Target, an ATP synthase F1 complex delta/epsilon subunit N-terminal domain-containing protein: MHLEIVTPEASLVSGEVESVTVPGANGPFQMLNNHAAIVSTLVKGEVKFLGNPSIAEGYENKLSKDKDGKWVMEINSGTVQMADNKIIVLAD

Starting nanobody, numbered sequentially: EVQLVESGGGVVQPGGSLRLSCVASRISVRDSVMAWYRQTPGNQRDWLATILGLGITKYADSVKGRFTVSRDNAKNTVYLQMNSLRPEDTALYYCRDLLSNYWGQGTLVTVSS

Here is the predicted structure of the unmutated complex.
């Protein structure tokens, strides 16, 4: 599935991933391939994803890797939209 | 390859309204992340508003309540409705496809008596 993480000013992450976990209001939840269409509000927390997507030049310091090899990006709030195996995270 | 063409700029008095249009080619505005920015001479482009495929919109605090972003998927067009315009809204206005990182050429808005 395809992940885009964008801010109002730029696209930060773009590419193919195997999984995405987002900080939902009722706790973290994971999105996998063929998930039904969803729109959800995100709270302060971590966006985690498994794969090797492109990361925008100059934004590498906003991401880290955890011990399981997943990328981790902290956000203050945001919105996630998933449809047609495409996930867009609009991070604030 | 991607082409974005802004229009609808012009001269308007303070308190007036304008609607800007951005016609896209070679992408679908429905499936993309479209945004509006403005620029004054000597300054960086300021983000104003963003619209996502399922109709999610976000606005910069400076324009919230005065500007509305919308789209018409059949015309492959994104709009910026600007109300209660002020002299400080005078700028060159750009649309952008955030996913492809293509920009339009800009349309000039002048708010003056």
């Amino acid at each position: 599935m395809h992940l885009e993480i964008v801010t109002p000013e730029a696209s930060l992450v773009s590419g193919e991933v195997e999984s995405v976990t987002v900080p939902g209001a009722n706790g973290p939840f994971q999105m996998l391939n063929n998930h039904a269409a969803i729109v959800s509000t995100l709270v302060k927390g971590e966006v985690k994803f498994l794969g090797n997507p492109s990361i925008a030049e100059g934004y590498e310091n906003k991401l880290s890797k955890d011990k399981d090899g997943k990328w981790v990006m902290e956000i203050n709030s945001g919105t996630v939209q998933m449809a047609d195996n495409k996930i867009i995270v609009l991070a604030d | 390859e991607v082409q974005l063409v802004e229009s609808g700029g012009g001269v308007v008095q303070p308190g007036g309204s304008l609607r800007l249009s951005c016609v896209a080619s070679r992408i679908s505005v429905r499936d993309s992340v479209m945004a509006w920015y403005r620029q004054t001479p000597g300054n960086q482009r300021d983000w104003l508003a963003t619209i996502l495929g399922l109709g999610i919109t976000k606005y910069a605090d400076s324009v919230k309540g005065r500007f509305t972003v919308s789209r018409d998927n059949a015309k492959n067009t994104v709009y910026l409705q600007m109300n209660s315009l002020r002299p400080e809204d005078t700028a060159l206005y750009y649309c952008r496809d955030l996913l492809s990182n293509y920009w339009g050429q800009g349309t000039l808005v002048t708010v003056s008596s």

Every structure and effect below came from computer prediction of the interface, not from measurement.

## Variant 1: V33→L and L54→I

In the starting nanobody, which was the first reference, V33 in CDR1 rested on target I88. L54 in CDR2 lay against target V39 and Q81 and made a backbone hydrogen bond to Q81. Together, V33→L and L54→I were predicted to impair binding severely, and no reliable complex emerged. Both swaps kept hydrophobic character, so shape was the likelier problem, though neither could be singled out.

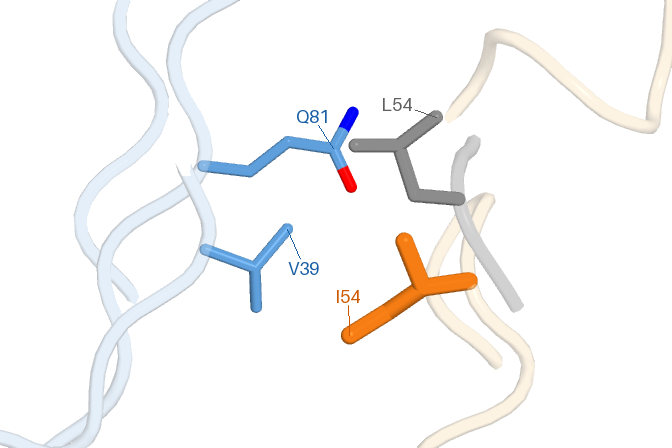
L54→I beside target V39 and Q81, with the old side chain in gray, the new one in orange and target residues in blue. Dashes in these pictures mark polar contacts in a single prediction; the description keeps to bonds found in a majority of the models.

## Variant 2: L54→T

L54→T alone replaced the leucine that touched target V39 and Q81. Computed binding went down, and the nanobody's placement became uncertain. Threonine is shorter and more polar than leucine, and probably covered this patch less well.

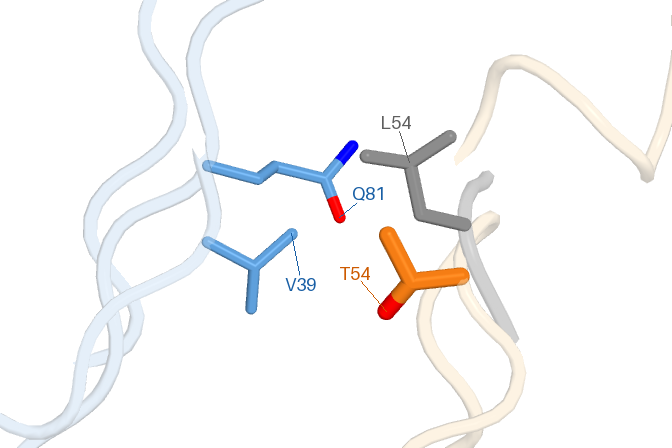
L54→T with target V39 and Q81.

## Variant 3: L98→D

In CDR3, L98 sat against target A10, and L98→D put a carboxylate in its place. The variant underperformed the reference by a wide margin in silico, with no dependable binding orientation. A charged group is costly to strip of water, and a nonpolar neighbor such as alanine likely offered nothing in return.

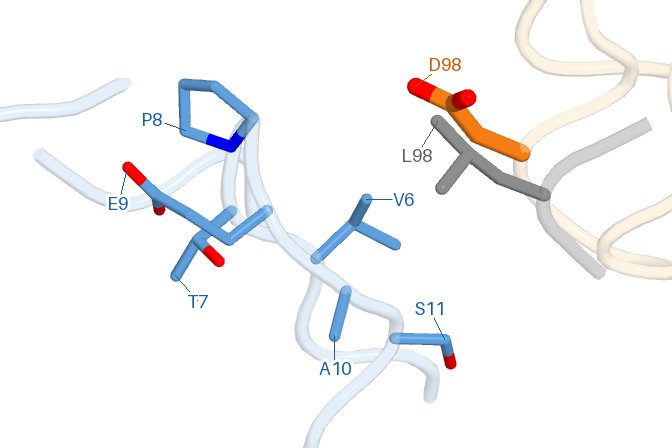
L98→D next to the target stretch from V6 to S11.

## Variant 4: R30→E, D31→Y and L54→F

R30→E changed a residue with no regular target partner, D31→Y one whose backbone hydrogen-bonded to target K86, and L54→F the leucine on target V39 and Q81. The combination was expected to reduce affinity. E30 still had no partner, and Y31 only grazed K86. F54 kept the packing on V39 and Q81 but not the backbone hydrogen bond, and binder L52 came away from target I88. The lost hydrogen bonds may have mattered, but the swaps' effects could not be separated.

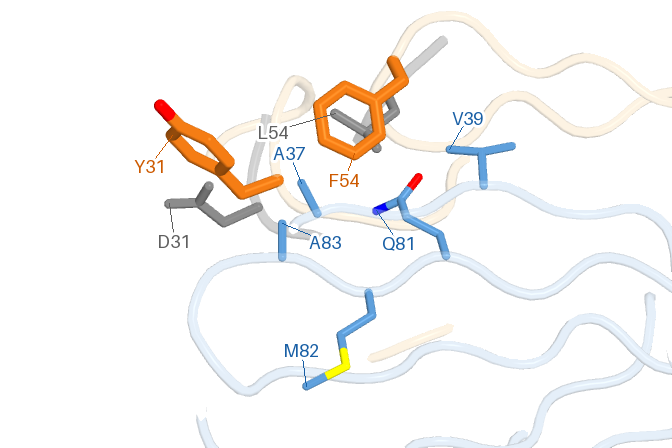
L54→F and D31→Y, with target residues including V39, Q81 and A83.

## Variant 5: M34→I

M34→I altered a CDR1 residue that made no lasting contact with the target. It was predicted to be harmless but brought no gain, so the reference stayed. I34 did not engage the target either, which may explain the tolerance, although binder L98 lost its contact with target A10.

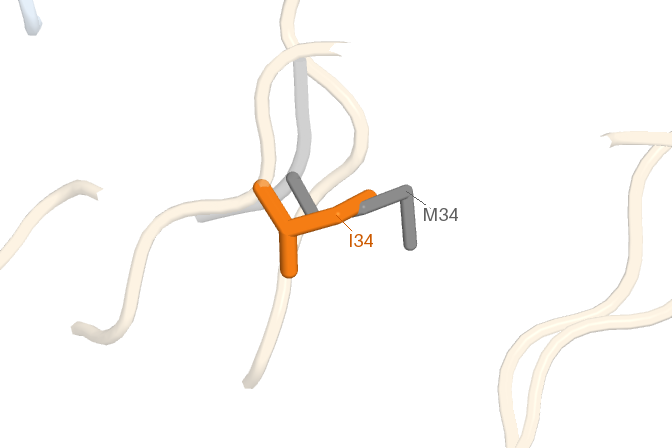
M34→I, with no target residue near enough to be drawn.

## Variant 6: L52→I and K58→F

Both L52→I and K58→F fell in CDR2. L52 had touched target I88 and L90, while K58 lay along L90 and formed a salt bridge with target D92. The pair was predicted to be harmful. The modelled complex was too uncertain for contacts to be read, so the cause could have been removal of the charge, the altered branching at 52, or both.

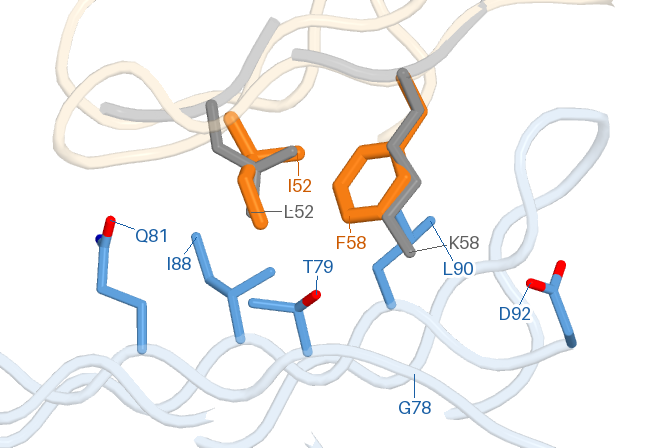
L52→I and K58→F among target residues including I88, L90 and D92.

## Variant 7: I56→V and L98→I

I56→V trimmed a CDR2 side chain that touched target V39 and T79, and L98→I reshaped the one on target A10. This variant outperformed the starting nanobody in silico and became the reference, carrying both swaps forward. V56 kept the same partners, while I98 reached target V6 and S11 as well as A10. Binder L52 lost touch with target L90. Isoleucine branches closer to the backbone than leucine and may have fitted the target's N-terminal strands better, although the gain could be assigned only to the pair.

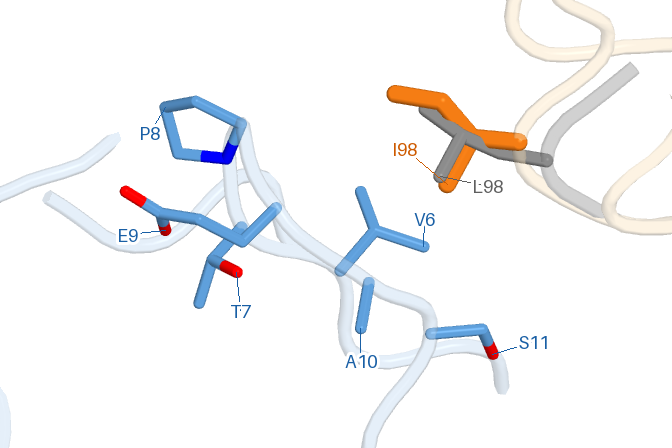
L98→I alongside target residues V6 through S11.

## Variant 8: L54→F

L54→F was now tried by itself, replacing the leucine that contacted target V39 and Q81 and hydrogen-bonded to Q81 through the backbone. Computed binding fell relative to the new reference. F54 retained those interactions and added target A83. Elsewhere, binder L52 regained target L90, and binder V56 lost target V39. The ring may have disturbed its neighbors, but the contacts did not clearly explain the decline.

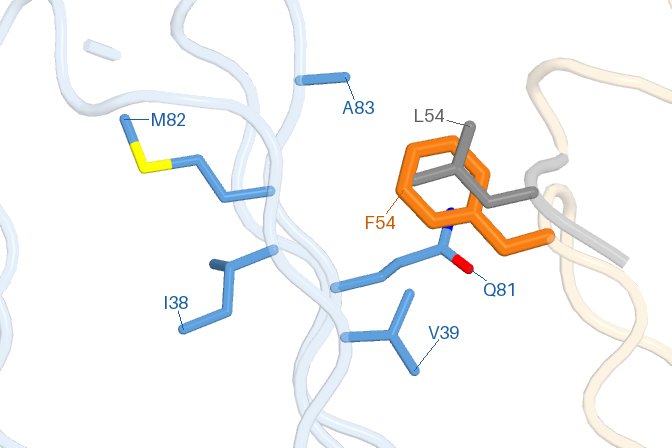
L54→F near target I38, V39, Q81, M82 and A83.

## Variant 9: V56→Q

V56→Q put a longer, polar side chain where valine had met target V39 and T79. The swap was predicted to impair binding. Q56 touched the same residues, while binder I98 lost target A10. A flexible amide probably suited this partly nonpolar spot less well than a compact hydrocarbon.

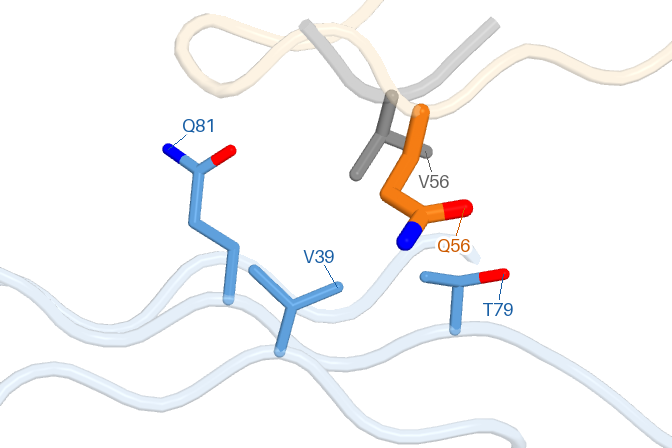
V56→Q with target V39, T79 and Q81.

## Variant 10: R96→N

R96 in CDR3 donated a hydrogen bond to the backbone of target E9. With R96→N, the nanobody underperformed in silico. N96 had no consistent partner, and the backbone hydrogen bond between binder D31 and target K86 also disappeared, though binder I98 picked up target P8. Asparagine was presumably too short to span the gap to the target loop.

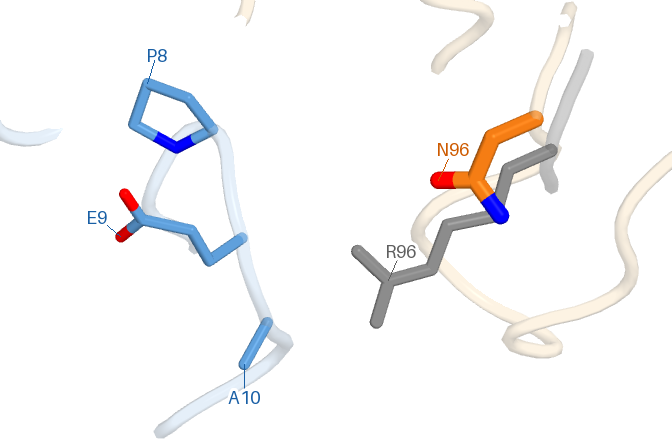
R96→N near target P8, E9 and A10.

## Variant 11: G53→E, L54→A and V56→L

G53→E, L54→A and V56→L remodelled CDR2 together. G53 had only brushed target Q81, L54 had engaged V39 and Q81, and V56 had rested on V39 and T79. Computed binding dropped steeply, leaving no trustworthy bound arrangement. Losing glycine's backbone freedom, removing most of the side chain at 54 and crowding position 56 were all plausible causes.

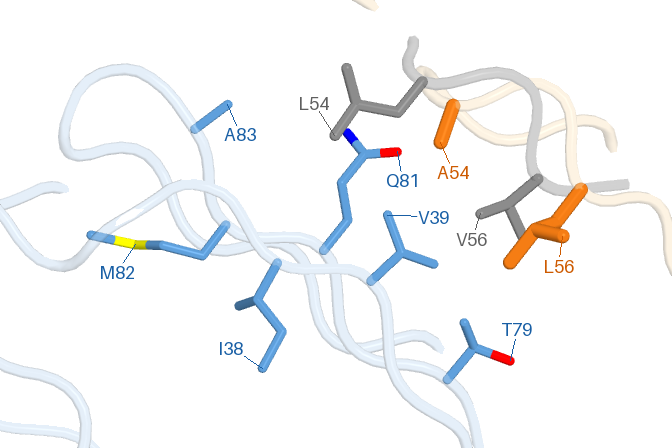
L54→A and V56→L, with target residues including V39, T79 and Q81.

## Variant 12: L52→T

In the reference, binder L52 leaned on target Q81 and I88. L52→T, which made it smaller and added a hydroxyl, was expected to enhance affinity, and the variant became the reference. T52 hydrogen-bonded to Q81 and made close contact with both Q81 and target L90. Meanwhile, binder L54 gave up target V39 and its backbone hydrogen bond to Q81. A polar side-chain partner for the glutamine seemed to outweigh those losses.

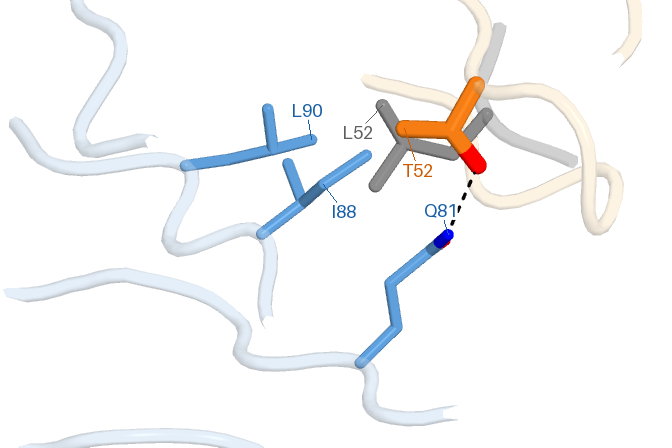
L52→T beside target Q81, I88 and L90.

## Variant 13: L54→F, K58→W and L99→I

This variant combined L54→F, K58→W and L99→I. Beforehand, L54 touched target Q81, K58 lay on target L90 and paired with D92, and L99 in CDR3 touched target E4. The set was predicted to be very harmful. Yet F54 covered target V39, Q81 and A83, W58 spread over target P8, G78, L90 and D92, and I99 stayed on E4. Binder V56 traded target V39 for L90. The broader packing may have failed to repay the missing salt bridge, but the contacts did not account well for so large a drop.

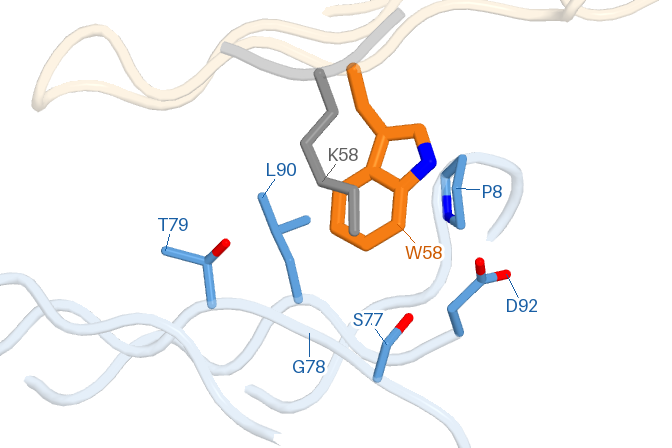
K58→W among target residues including P8, G78, L90 and D92.

## Variant 14: L54→F and K58→W

L54→F and K58→W were repeated with L99 left intact, again replacing the leucine on target Q81 and the lysine on target L90 and D92. This variant also greatly underperformed the reference in silico, and it could not be placed reliably on the target. L99→I was therefore not needed for a large loss, as the aromatic pair sufficed in this background.

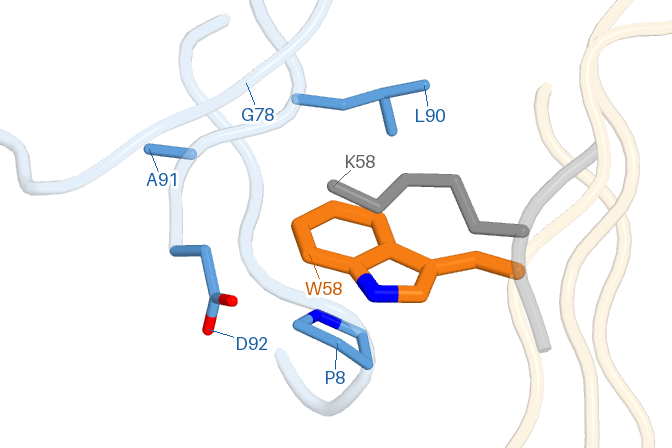
K58→W with target P8, G78, L90, A91 and D92.

## Variant 15: V33→M

V33→M lengthened the CDR1 side chain that nestled against target V6 and I88. It was expected to reduce affinity sharply, and no credible complex was obtained. The space probably had room for little more than valine, a reading that also fitted the result with leucine in variant 1.

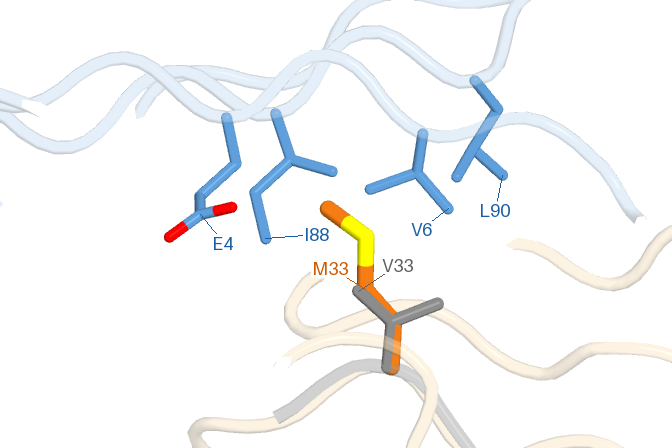
V33→M laid onto the earlier design's pose, with target E4, V6, I88 and L90.

## Variant 16: T50→V, L54→F and K58→W

Here T50→V joined L54→F and K58→W. T50 in CDR2 had no stable target contact, whereas L54 touched target Q81 and K58 engaged target L90 and D92. The trio was predicted to improve binding, and all three swaps entered the reference.

V50 settled against target P8 and L90. W58 shared those partners and also reached target G78, A91 and D92, while F54 covered target V39, Q81 and A83. Binder I98 gained P8, binder V56 lost V39, and binder T52 kept its hydrogen bond to Q81 but no longer packed against Q81 or L90.

Only T50→V distinguished this variant from variant 14, so it was responsible for the reversal in that background. Exchanging a hydroxyl for a methyl probably completed a nonpolar cluster with the tryptophan around P8 and L90. The valine was never tried alone, so what each aromatic ring contributed remained unknown.

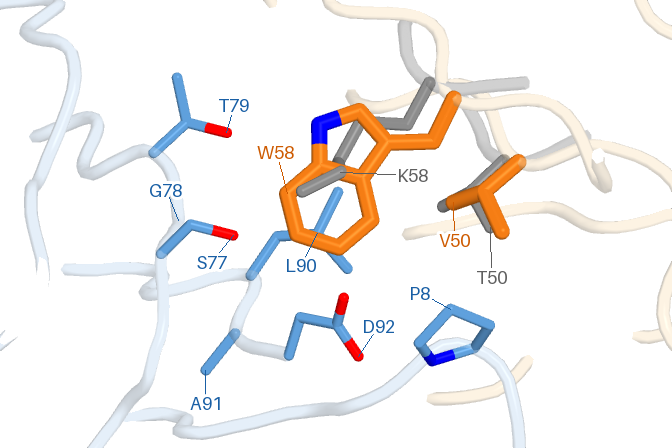
K58→W and T50→V, with target residues including P8, G78, L90, A91 and D92.

## Variant 17: D31→Y and F54→N

D31→Y changed the residue whose backbone bonded to target K86, and F54→N removed the ring lying over target V39, Q81 and A83. Computed binding plunged, and the binding orientation was left unresolved. A small polar residue at 54 likely gave up useful packing, echoing variant 2, but the tyrosine may have contributed too.

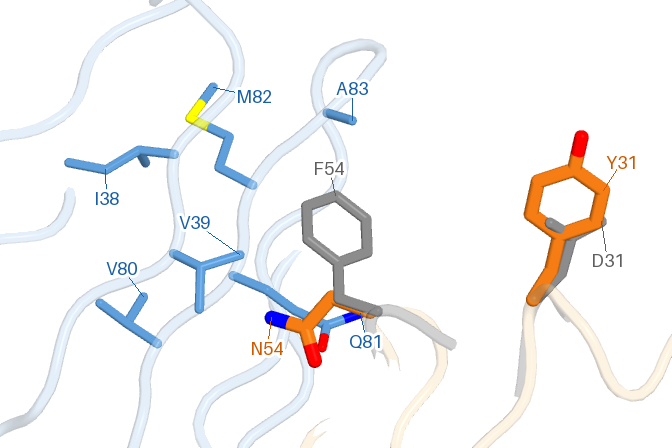
F54→N and D31→Y laid onto the earlier design's pose, with target residues including V39, Q81 and A83.

## The best design and what the predictions favored

Variant 16 was the best design overall and far outperformed the starting nanobody in silico. It carried T50→V, L52→T, L54→F, I56→V, K58→W and L98→I.

Final sequence: EVQLVESGGGVVQPGGSLRLSCVASRISVRDSVMAWYRQTPGNQRDWLAVITGFGVTWYADSVKGRFTVSRDNAKNTVYLQMNSLRPEDTALYYCRDILSNYWGQGTLVTVSS

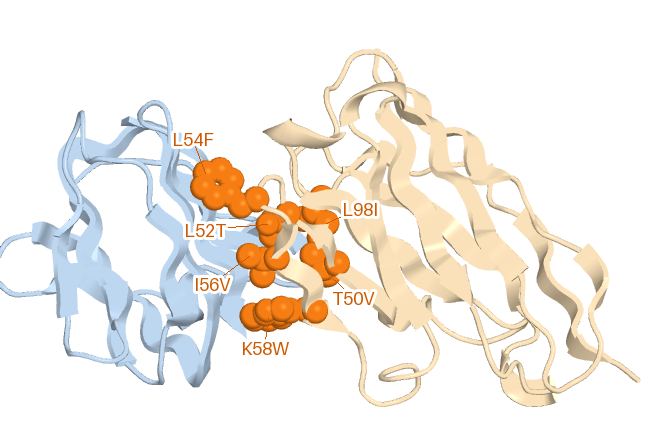
The whole final complex, with the target in pale blue, the binder in pale orange and the side chains that differ from the start as orange spheres.

The predictions favored closely fitted nonpolar side chains over the target's strands and P8 loop. In CDR2, that meant V50 together with W58 on target P8 and L90, a compact V56 on target T79, and a sizeable hydrophobe at 54 over target V39, Q81 and A83. Outside CDR2, a small V33 suited target V6 and I88, and a branched I98 suited target V6, P8, A10 and S11. Binder L99 on target E4 and framework W47 on target P8 completed the packing.

Polar side chains were favored where they could reach a hydrogen-bond partner, as binder T52 did with target Q81 and the long binder R96 did with the backbone of target E9. The final design also kept the backbone bond from binder D31 to target K86 and the bond from framework Y37 to the backbone of target P8, although Y37, like W47, was never varied.

The predictions argued against a longer side chain at binder position 33, a small polar one at 54, glutamine at 56, a short residue at 96 and a negative charge at 98. Tyrosine at 31 appeared only in combinations that underperformed. Aromatic bulk depended on its surroundings: phenylalanine at 54 lowered computed binding alone or paired with tryptophan at 58, and the pair was favored only with valine at 50.